User: Which surface of this tetratricopeptide repeat protein from uncultured Campylobacter sp. does my 69-residue minibinder cover?

Target: MKKKCNDGDVGSCGFLGALYNDGEKIQKDISKAILYYDKACNGGHELSCGLLSDMYQAGKGVKMDITKAAVYYKKGCDLNSLLSCSNFANFNYYIANDKKKATEYYKKACDLGKNKKMPLL

Starting binder: KLSREKIEKIIKENIAITREIAKASGNEKVAKLLIENQKRFIKFLLNIMKKQGLEPFTPEELKKIEKEA

The two are predicted to dock like this:
């Protein structure tokens, strides 16, 4: 699994992130969970971007950090996640006070919603 | 930084925007995902209230805000 992740298998990276996050089969290690989720997300694994953004938004296992959550919302939105686009728009509208950028990303979320192919849940 | 009043307005606006995106999708599965996402965003806002020393909205207050949205 670790070797596959190092060789660019983003699914293996996401799985390692999950293993370290839940701690059922190996010792829980949130720092390593973040490391592998981040690698997976940057490699195009949409689900790992979503998991990281949720962790930082909720402060689950990490200190709540909406700015870091927004970084992963943007990356997930670039991978055509409707929910990530909506959350990035929310961040820009309500937190960053950038109404123009928020409108842009709400529009993208609407367009993705009209697409019958949904990104991963 | 954010007043209780401002956060209430944000919740109302987010409910309205969520309805618009769900309507545009025409898809019940998308609508359900958007509602769950809205609940997570509201939970995040309640956390912000706590960190600012504000009394978070109660479930009763949230139901009233949802009705008014």
């Amino acid at each position: 699994m670790k070797k596959k992740c190092n060789d660019g298998d983003v699914g293996s990276c996401g799985f390692l992130g999950a293993l370290y996050n839940d701690g059922e089969k190996i010792q829980k290690d949130i720092s390593k969970a973040i490391l592998y989720y981040d690698k997976a997300c940057n490699g195009g694994h949409e689900l790992s971007c979503g998991l990281l953004s949720d962790m930082y938004q909720a402060g689950k296992g990490v200190k709540m950090d909406i700015t870091k959550a927004a970084v992963y919302y943007k990356k997930g939105c670039d991978l055509n996640s409707l929910l990530s686009c909506s959350n990035f728009a929310n961040f820009n509208y309500y937190i960053a006070n950038d109404k123009k950028k928020a409108t842009e990303y709400y529009k993208k979320a609407c367009d993705l919603g009209k697409n019958k192919k949904m990104p991963l849940l | 930084k954010l007043s209780r009043e401002k956060i209430e307005k944000i919740i109302k606006e987010n409910i309205a925007i969520t309805r618009e995106i769900a309507k545009a999708s025409g898809n019940e599965k998308v609508a359900k995902l958007l509602i769950e996402n809205q609940k997570r965003f509201i939970k995040f806002l309640l956390n912000i209230m706590k960190k600012q020393g504000l009394e978070p909205f109660t479930p009763e207050e949230l139901k009233k805000i949802e009705k008014e949205a």

Reply: It covers a mostly helical face. The binder's first helix lies along target Tyr94, Tyr106 and Cys110, while its second crosses target Leu82, Leu83 and Asn87 toward Met64. These structures and all effects on binding are a model's plausible estimates, not measurements.

User: Each mutant is compared with its parent, the best binder so far. Does p.Ile21Leu + p.Asn37His make it stick better?

Reply: No, predicted binding is far worse. In the parent, Ile21 rests against target Tyr106, Ala109 and Cys110, and Asn37 hydrogen-bonds to target Asn87. The mutant cannot be placed reliably. A bulkier histidine may not fit the polar site, but either swap could be responsible.

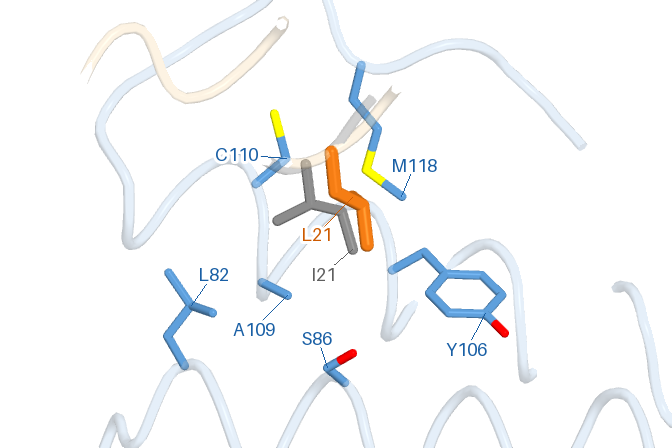
The p.Ile21Leu swap, old side chain gray and new orange, with target residues including Tyr106, Ala109 and Cys110 in blue. Dashes in these pictures mark polar contacts in a single prediction; only those that persist from model to model count as bonds in the text.

User: Would p.Ile17Met + p.Phe44Lys make the binder better?

Reply: Probably not; it looks far worse in the model. Binder Ile17 originally meets target Tyr106, and Phe44 covers target Gln57, Met64 and Ile66. No dependable arrangement emerges for the mutant, perhaps because lysine brings a charge to a largely greasy patch.

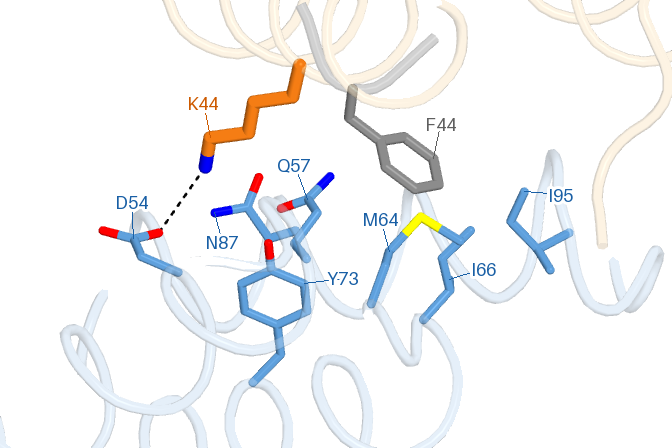
The p.Phe44Lys swap with target Gln57, Met64 and Ile66.

User: Classify p.Ile17Pro + p.Lys51Pro for affinity: enhancing, neutral or detrimental?

Reply: Strongly detrimental, by prediction. The original side chains touch target Tyr106 and Met64, respectively, whereas the mutant's docking is uncertain. Proline lacks the backbone hydrogen that helices use for bonding, so these swaps may distort both contacting helices.

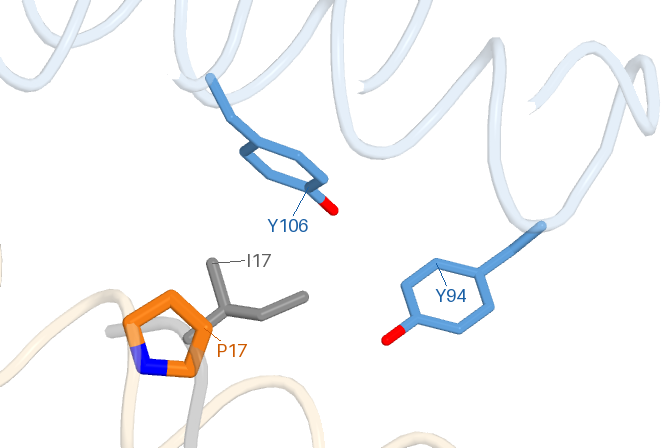
The p.Ile17Pro swap with target Tyr94 and Tyr106.

User: Quick question: does p.Ile10Thr + p.Leu34Lys bind better?

Reply: No, it is expected to bind far worse. The parent sets Ile10 against target Tyr94 and Leu34 against target Leu82. The mutant has no trustworthy placement, plausibly because both hydrophobic contacts receive more polar side chains.

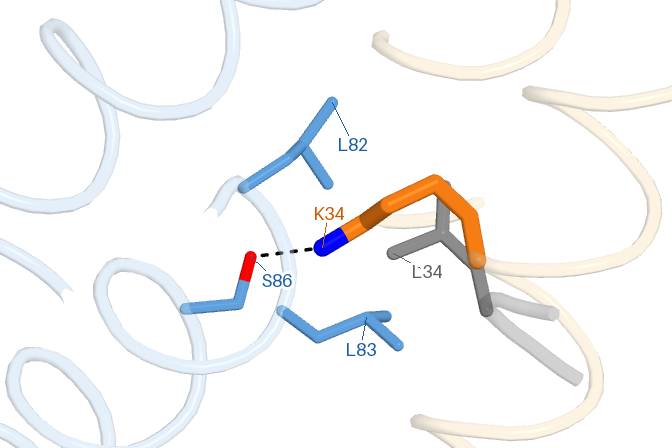
The p.Leu34Lys swap with target Leu82, Leu83 and Ser86.

User: What is the net effect of p.Leu2Phe + p.Ile21Met?

Reply: A net gain in predicted binding, making this the new parent. Binder Leu2, in a loop, has no consistent partner, but phenylalanine reaches target Ile95. Binder Met21 keeps isoleucine's contacts with target Tyr106, Ala109 and Cys110. The added hydrophobic contact could explain the gain, though the swaps' contributions are not separated.

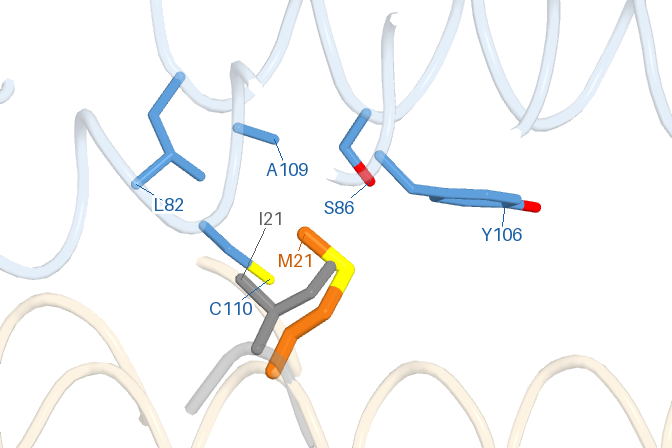
The p.Ile21Met swap with target Tyr106, Ala109 and Cys110.

User: In your view, does p.Val30Ile + p.Asn37Glu make it stick better?

Reply: No, modelled binding is much worse. Binder Ile30 settles against target Leu82 and Leu120, which valine only grazes. Binder Glu37 keeps the hydrogen bond to target Asn87, but loses the contact with target Leu83 and sits near target Asp54. Repulsion between the two negative charges may contribute.

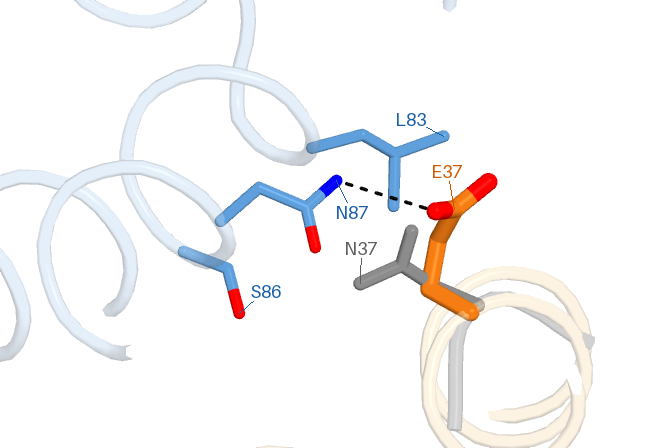
The p.Asn37Glu swap with target Leu83, Ser86 and Asn87.

User: Would p.Asn37Gln + p.Arg40Ile be an improvement?

Reply: Probably not; the prediction is far worse, with no reliable bound arrangement. Glutamine retains the amide that binder Asn37 offers target Asn87, but its extra length may misplace it. Binder Arg40 only brushes target Asp54, Gln57 and Leu83, yet removing its charge could also matter.

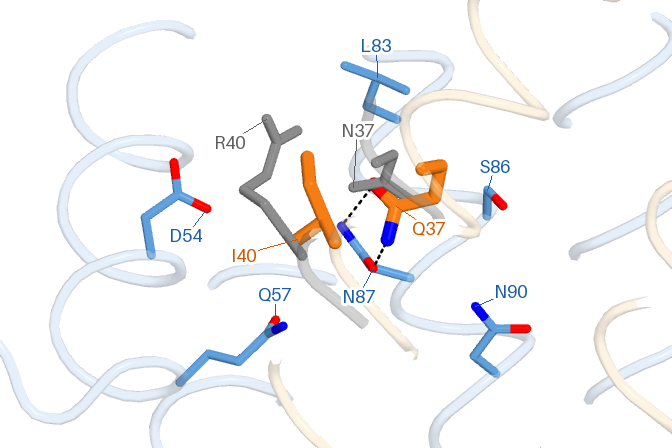
The p.Asn37Gln + p.Arg40Ile swaps with target Asp54, Gln57, Leu83 and Asn87.

User: Is p.Ser25Asn + p.Asn37Ser enhancing, neutral or detrimental?

Reply: Highly detrimental to computed affinity. Where binder Ser25 touches target Gly113, asparagine hydrogen-bonds to that residue's backbone and meets target Asn115. Binder Ser37 bonds to target Ser86 and Asn87 but leaves target Leu83, which binder Glu36 picks up. Binder Phe44 also loses target Met64. The new hydrogen bonds apparently cannot offset the altered packing.

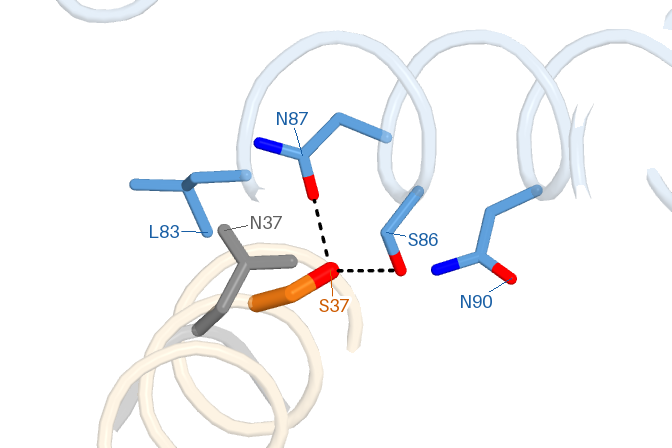
The p.Asn37Ser swap with target Leu83, Ser86 and Asn87.

User: Quickly, does p.Ser25Ile + p.Leu33Glu bind better?

Reply: Yes, predicted binding goes up, and both swaps carry forward. Binder Ile25 keeps serine's contact with target Gly113 and adds target Cys110. Binder Leu33 lies against target Leu83 and Leu120, whereas glutamate merely skims the former. Extra hydrophobic packing on the first helix may outweigh that loss.

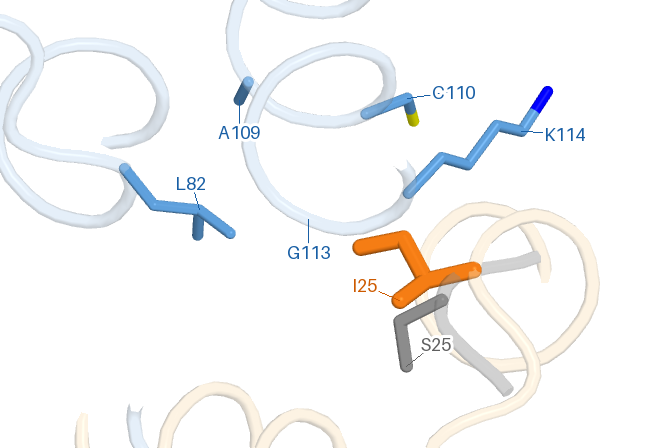
The p.Ser25Ile swap with target Cys110 and Gly113.

User: What is the net effect of altering this parent with p.Glu13Ala + p.Met21Phe?

Reply: A large net loss in modelled binding. Binder position 13 still touches target Tyr94, while Phe21 trades target Tyr106 for Ala109 and keeps Cys110. Elsewhere, binder Asn14 loses its hydrogen bond to target Asn90, and binder Leu34 leaves target Leu82. The rigid ring may shift how the helices sit.

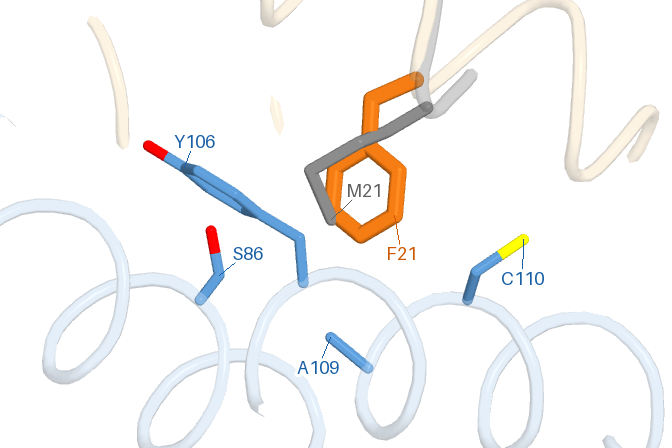
The p.Met21Phe swap with target Tyr106, Ala109 and Cys110.

User: Does p.Asn27Lys + p.Leu34Gln make the binder stick better?

Reply: No, it makes predicted binding worse. In the binder's loop, Asn27 hardly reaches target Leu120, while lysine hydrogen-bonds to the backbone of target Lys114 and Lys116. Binder Gln34 stays against target Leu82 and adds a bond to target Ser86. Burying a polar amide in leucine's place may cost more than these bonds return.

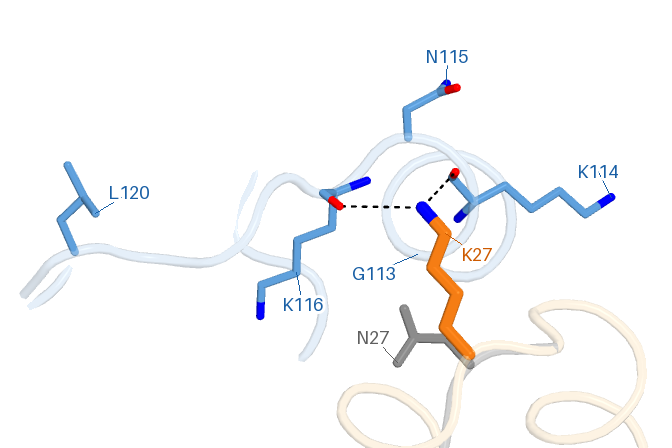
The p.Asn27Lys swap with target Lys114, Lys116 and Leu120.

User: Would p.Glu33Arg + p.Phe44Leu make it better?

Reply: Probably not; it looks worse in the prediction. Binder Arg33 meets target Leu83 more fully than glutamate and hydrogen-bonds to the backbone of target Leu120. Binder Leu44 retains target Gln57, Met64 and Ile66. The contacts do not explain the decline, although leucine may fill that patch less well.

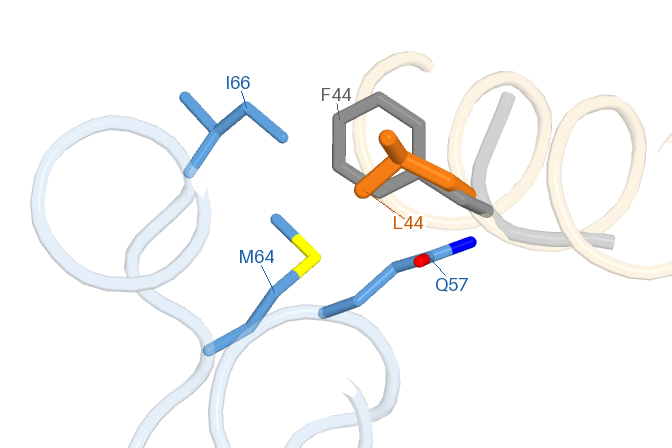
The p.Phe44Leu swap with target Gln57, Met64 and Ile66.

User: How would you classify p.Lys29Glu + p.Asn47Arg?

Reply: Neutral for predicted affinity, so the parent stays. Binder position 29 gives up its contact with target Leu120, while Arg47 lies against target Ala58 and Met64, which asparagine scarcely reaches. These changes may cancel, or both may matter little.

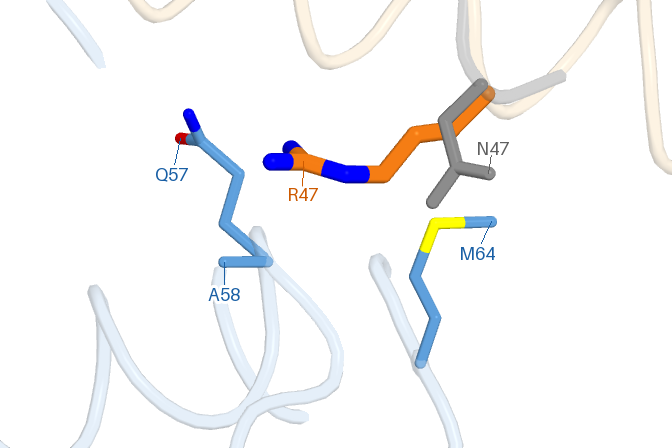
The p.Asn47Arg swap with target Gln57, Ala58 and Met64.

User: Quick one: does p.Leu34His + p.Phe44Trp bind better?

Reply: No, it is computed to bind worse. Binder His34 largely loses leucine's hold on target Leu82. Binder Trp44 keeps phenylalanine's partners, adding target Ile95 and a hydrogen bond to the backbone of target Gln57. Binder Gln38 and Ile48 gain contacts too, but binder Glu13 and Asn14 stop packing against target Tyr94, and Asn14 loses its bond to target Asn90. The second helix seems to gain at the first's expense.

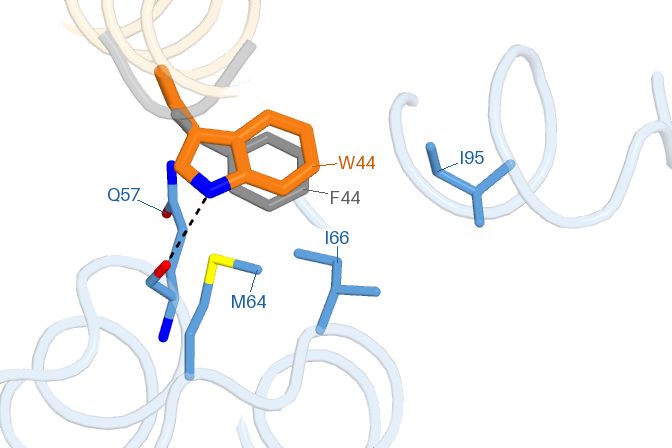
The p.Phe44Trp swap with target Gln57, Met64, Ile66 and Ile95.

User: What is the net effect of p.Ile42Thr + p.Ile48Leu?

Reply: A net gain in predicted binding, and this becomes the parent. Both before and after, binder position 42 has no stable target contact and position 48 only grazes target Met64. The contacts leave this improvement in the second helix unexplained.

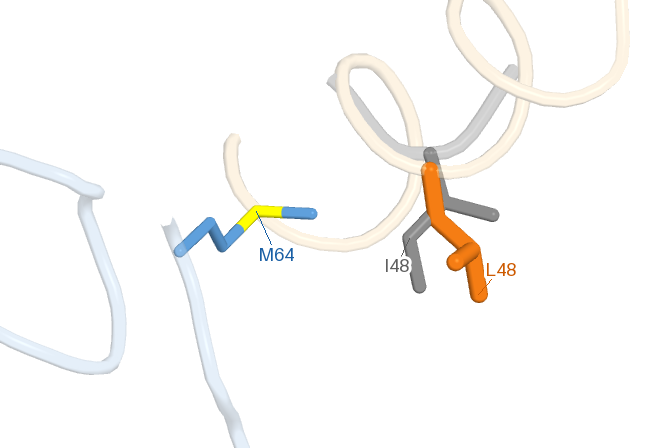
The p.Ile48Leu swap with target Met64.

User: Do you think p.Glu13Gln + p.Phe41His makes it stick better?

Reply: No, expected binding is far worse. Binder position 13 stays against target Tyr94. Binder Phe41 spans target Asn90 and Tyr94, but histidine retains only the tyrosine. Its smaller, more polar ring may cover this central spot poorly, though the other swap could contribute.

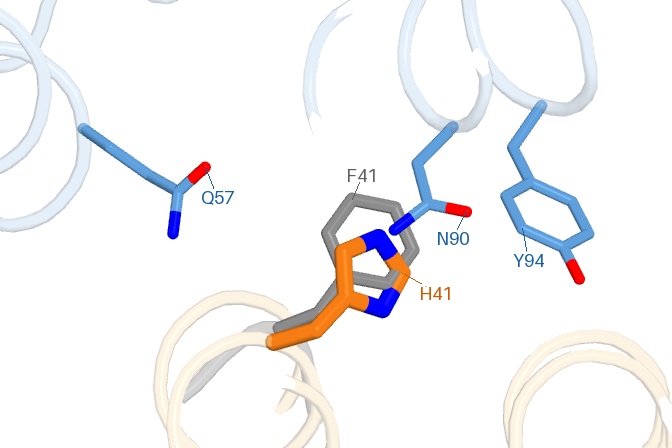
The p.Phe41His swap with target Gln57, Asn90 and Tyr94.

User: Would p.Met21Ile + p.Glu33Leu improve the binder?

Reply: Probably not; it looks about unchanged in the model, and the parent is kept. Binder Ile21 meets target Tyr106 and Cys110 as methionine does, and Leu33 regains target Leu83 and Leu120. Both swaps restore starting residues, hinting that binder Phe2 and Ile25 drive the earlier gains, although opposing effects could be cancelling here.

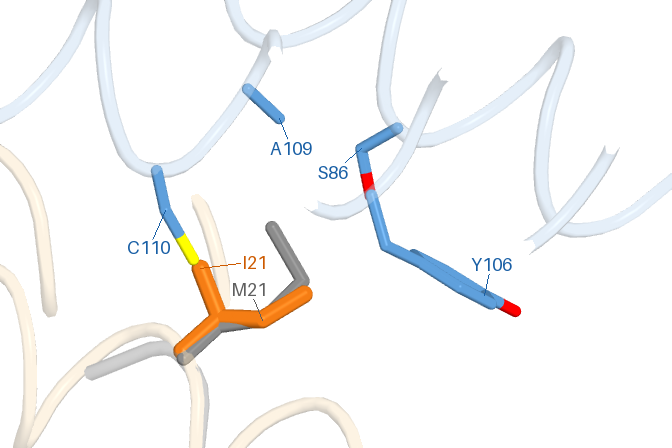
The p.Met21Ile swap with target Tyr106, Ala109 and Cys110.

User: Which design is best overall?

Reply: The one carrying p.Leu2Phe + p.Ile21Met + p.Ser25Ile + p.Leu33Glu + p.Ile42Thr + p.Ile48Leu, predicted to be far better than the start, with a confidently modelled interface.

Its sequence: KFSREKIEKIIKENIAITREMAKAIGNEKVAKELIENQKRFTKFLLNLMKKQGLEPFTPEELKKIEKEA

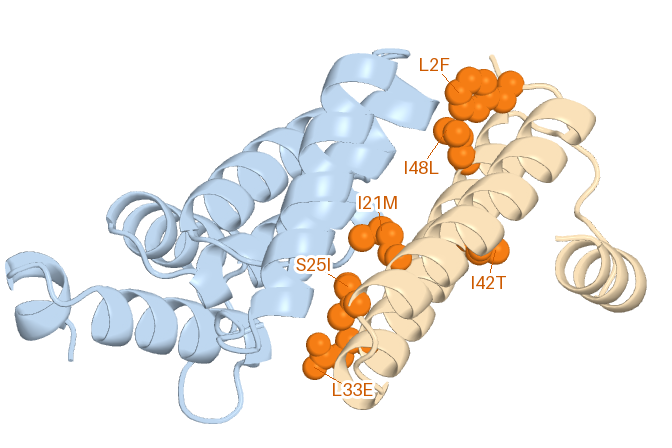
The whole final complex, target pale blue and binder pale orange, with side chains that differ from the start as orange spheres.

User: What does this target want from a binder?

Reply: The predictions favor close hydrophobic packing around well-placed asparagines, though paired swaps make each preference an inference. Binder Asn14 bonds to target Asn90, and binder Asn37 to target Asn87. Every mutant replacing Asn37 fares far worse, even when that bond survives.

Along the first helix, they favor Ile10 and Ile17 against the target's tyrosines, methionine or isoleucine at 21, and Ile25 beside target Cys110, with the nearby loop's Phe2 reaching target Ile95. Along the second, they favor Leu34 on target Leu82, Phe41 on target Asn90 and Tyr94, and Phe44 on target Gln57, Met64 and Ile66. Binder positions 29, 33 and 47 appear more tolerant.

They disfavor prolines in the helices, polar replacements at binder positions 34, 41 and 44, a ring at 21, resizing Phe44, and negative charge near target Asp54. Extra hydrogen bonds do not appear to compensate for disturbing that core.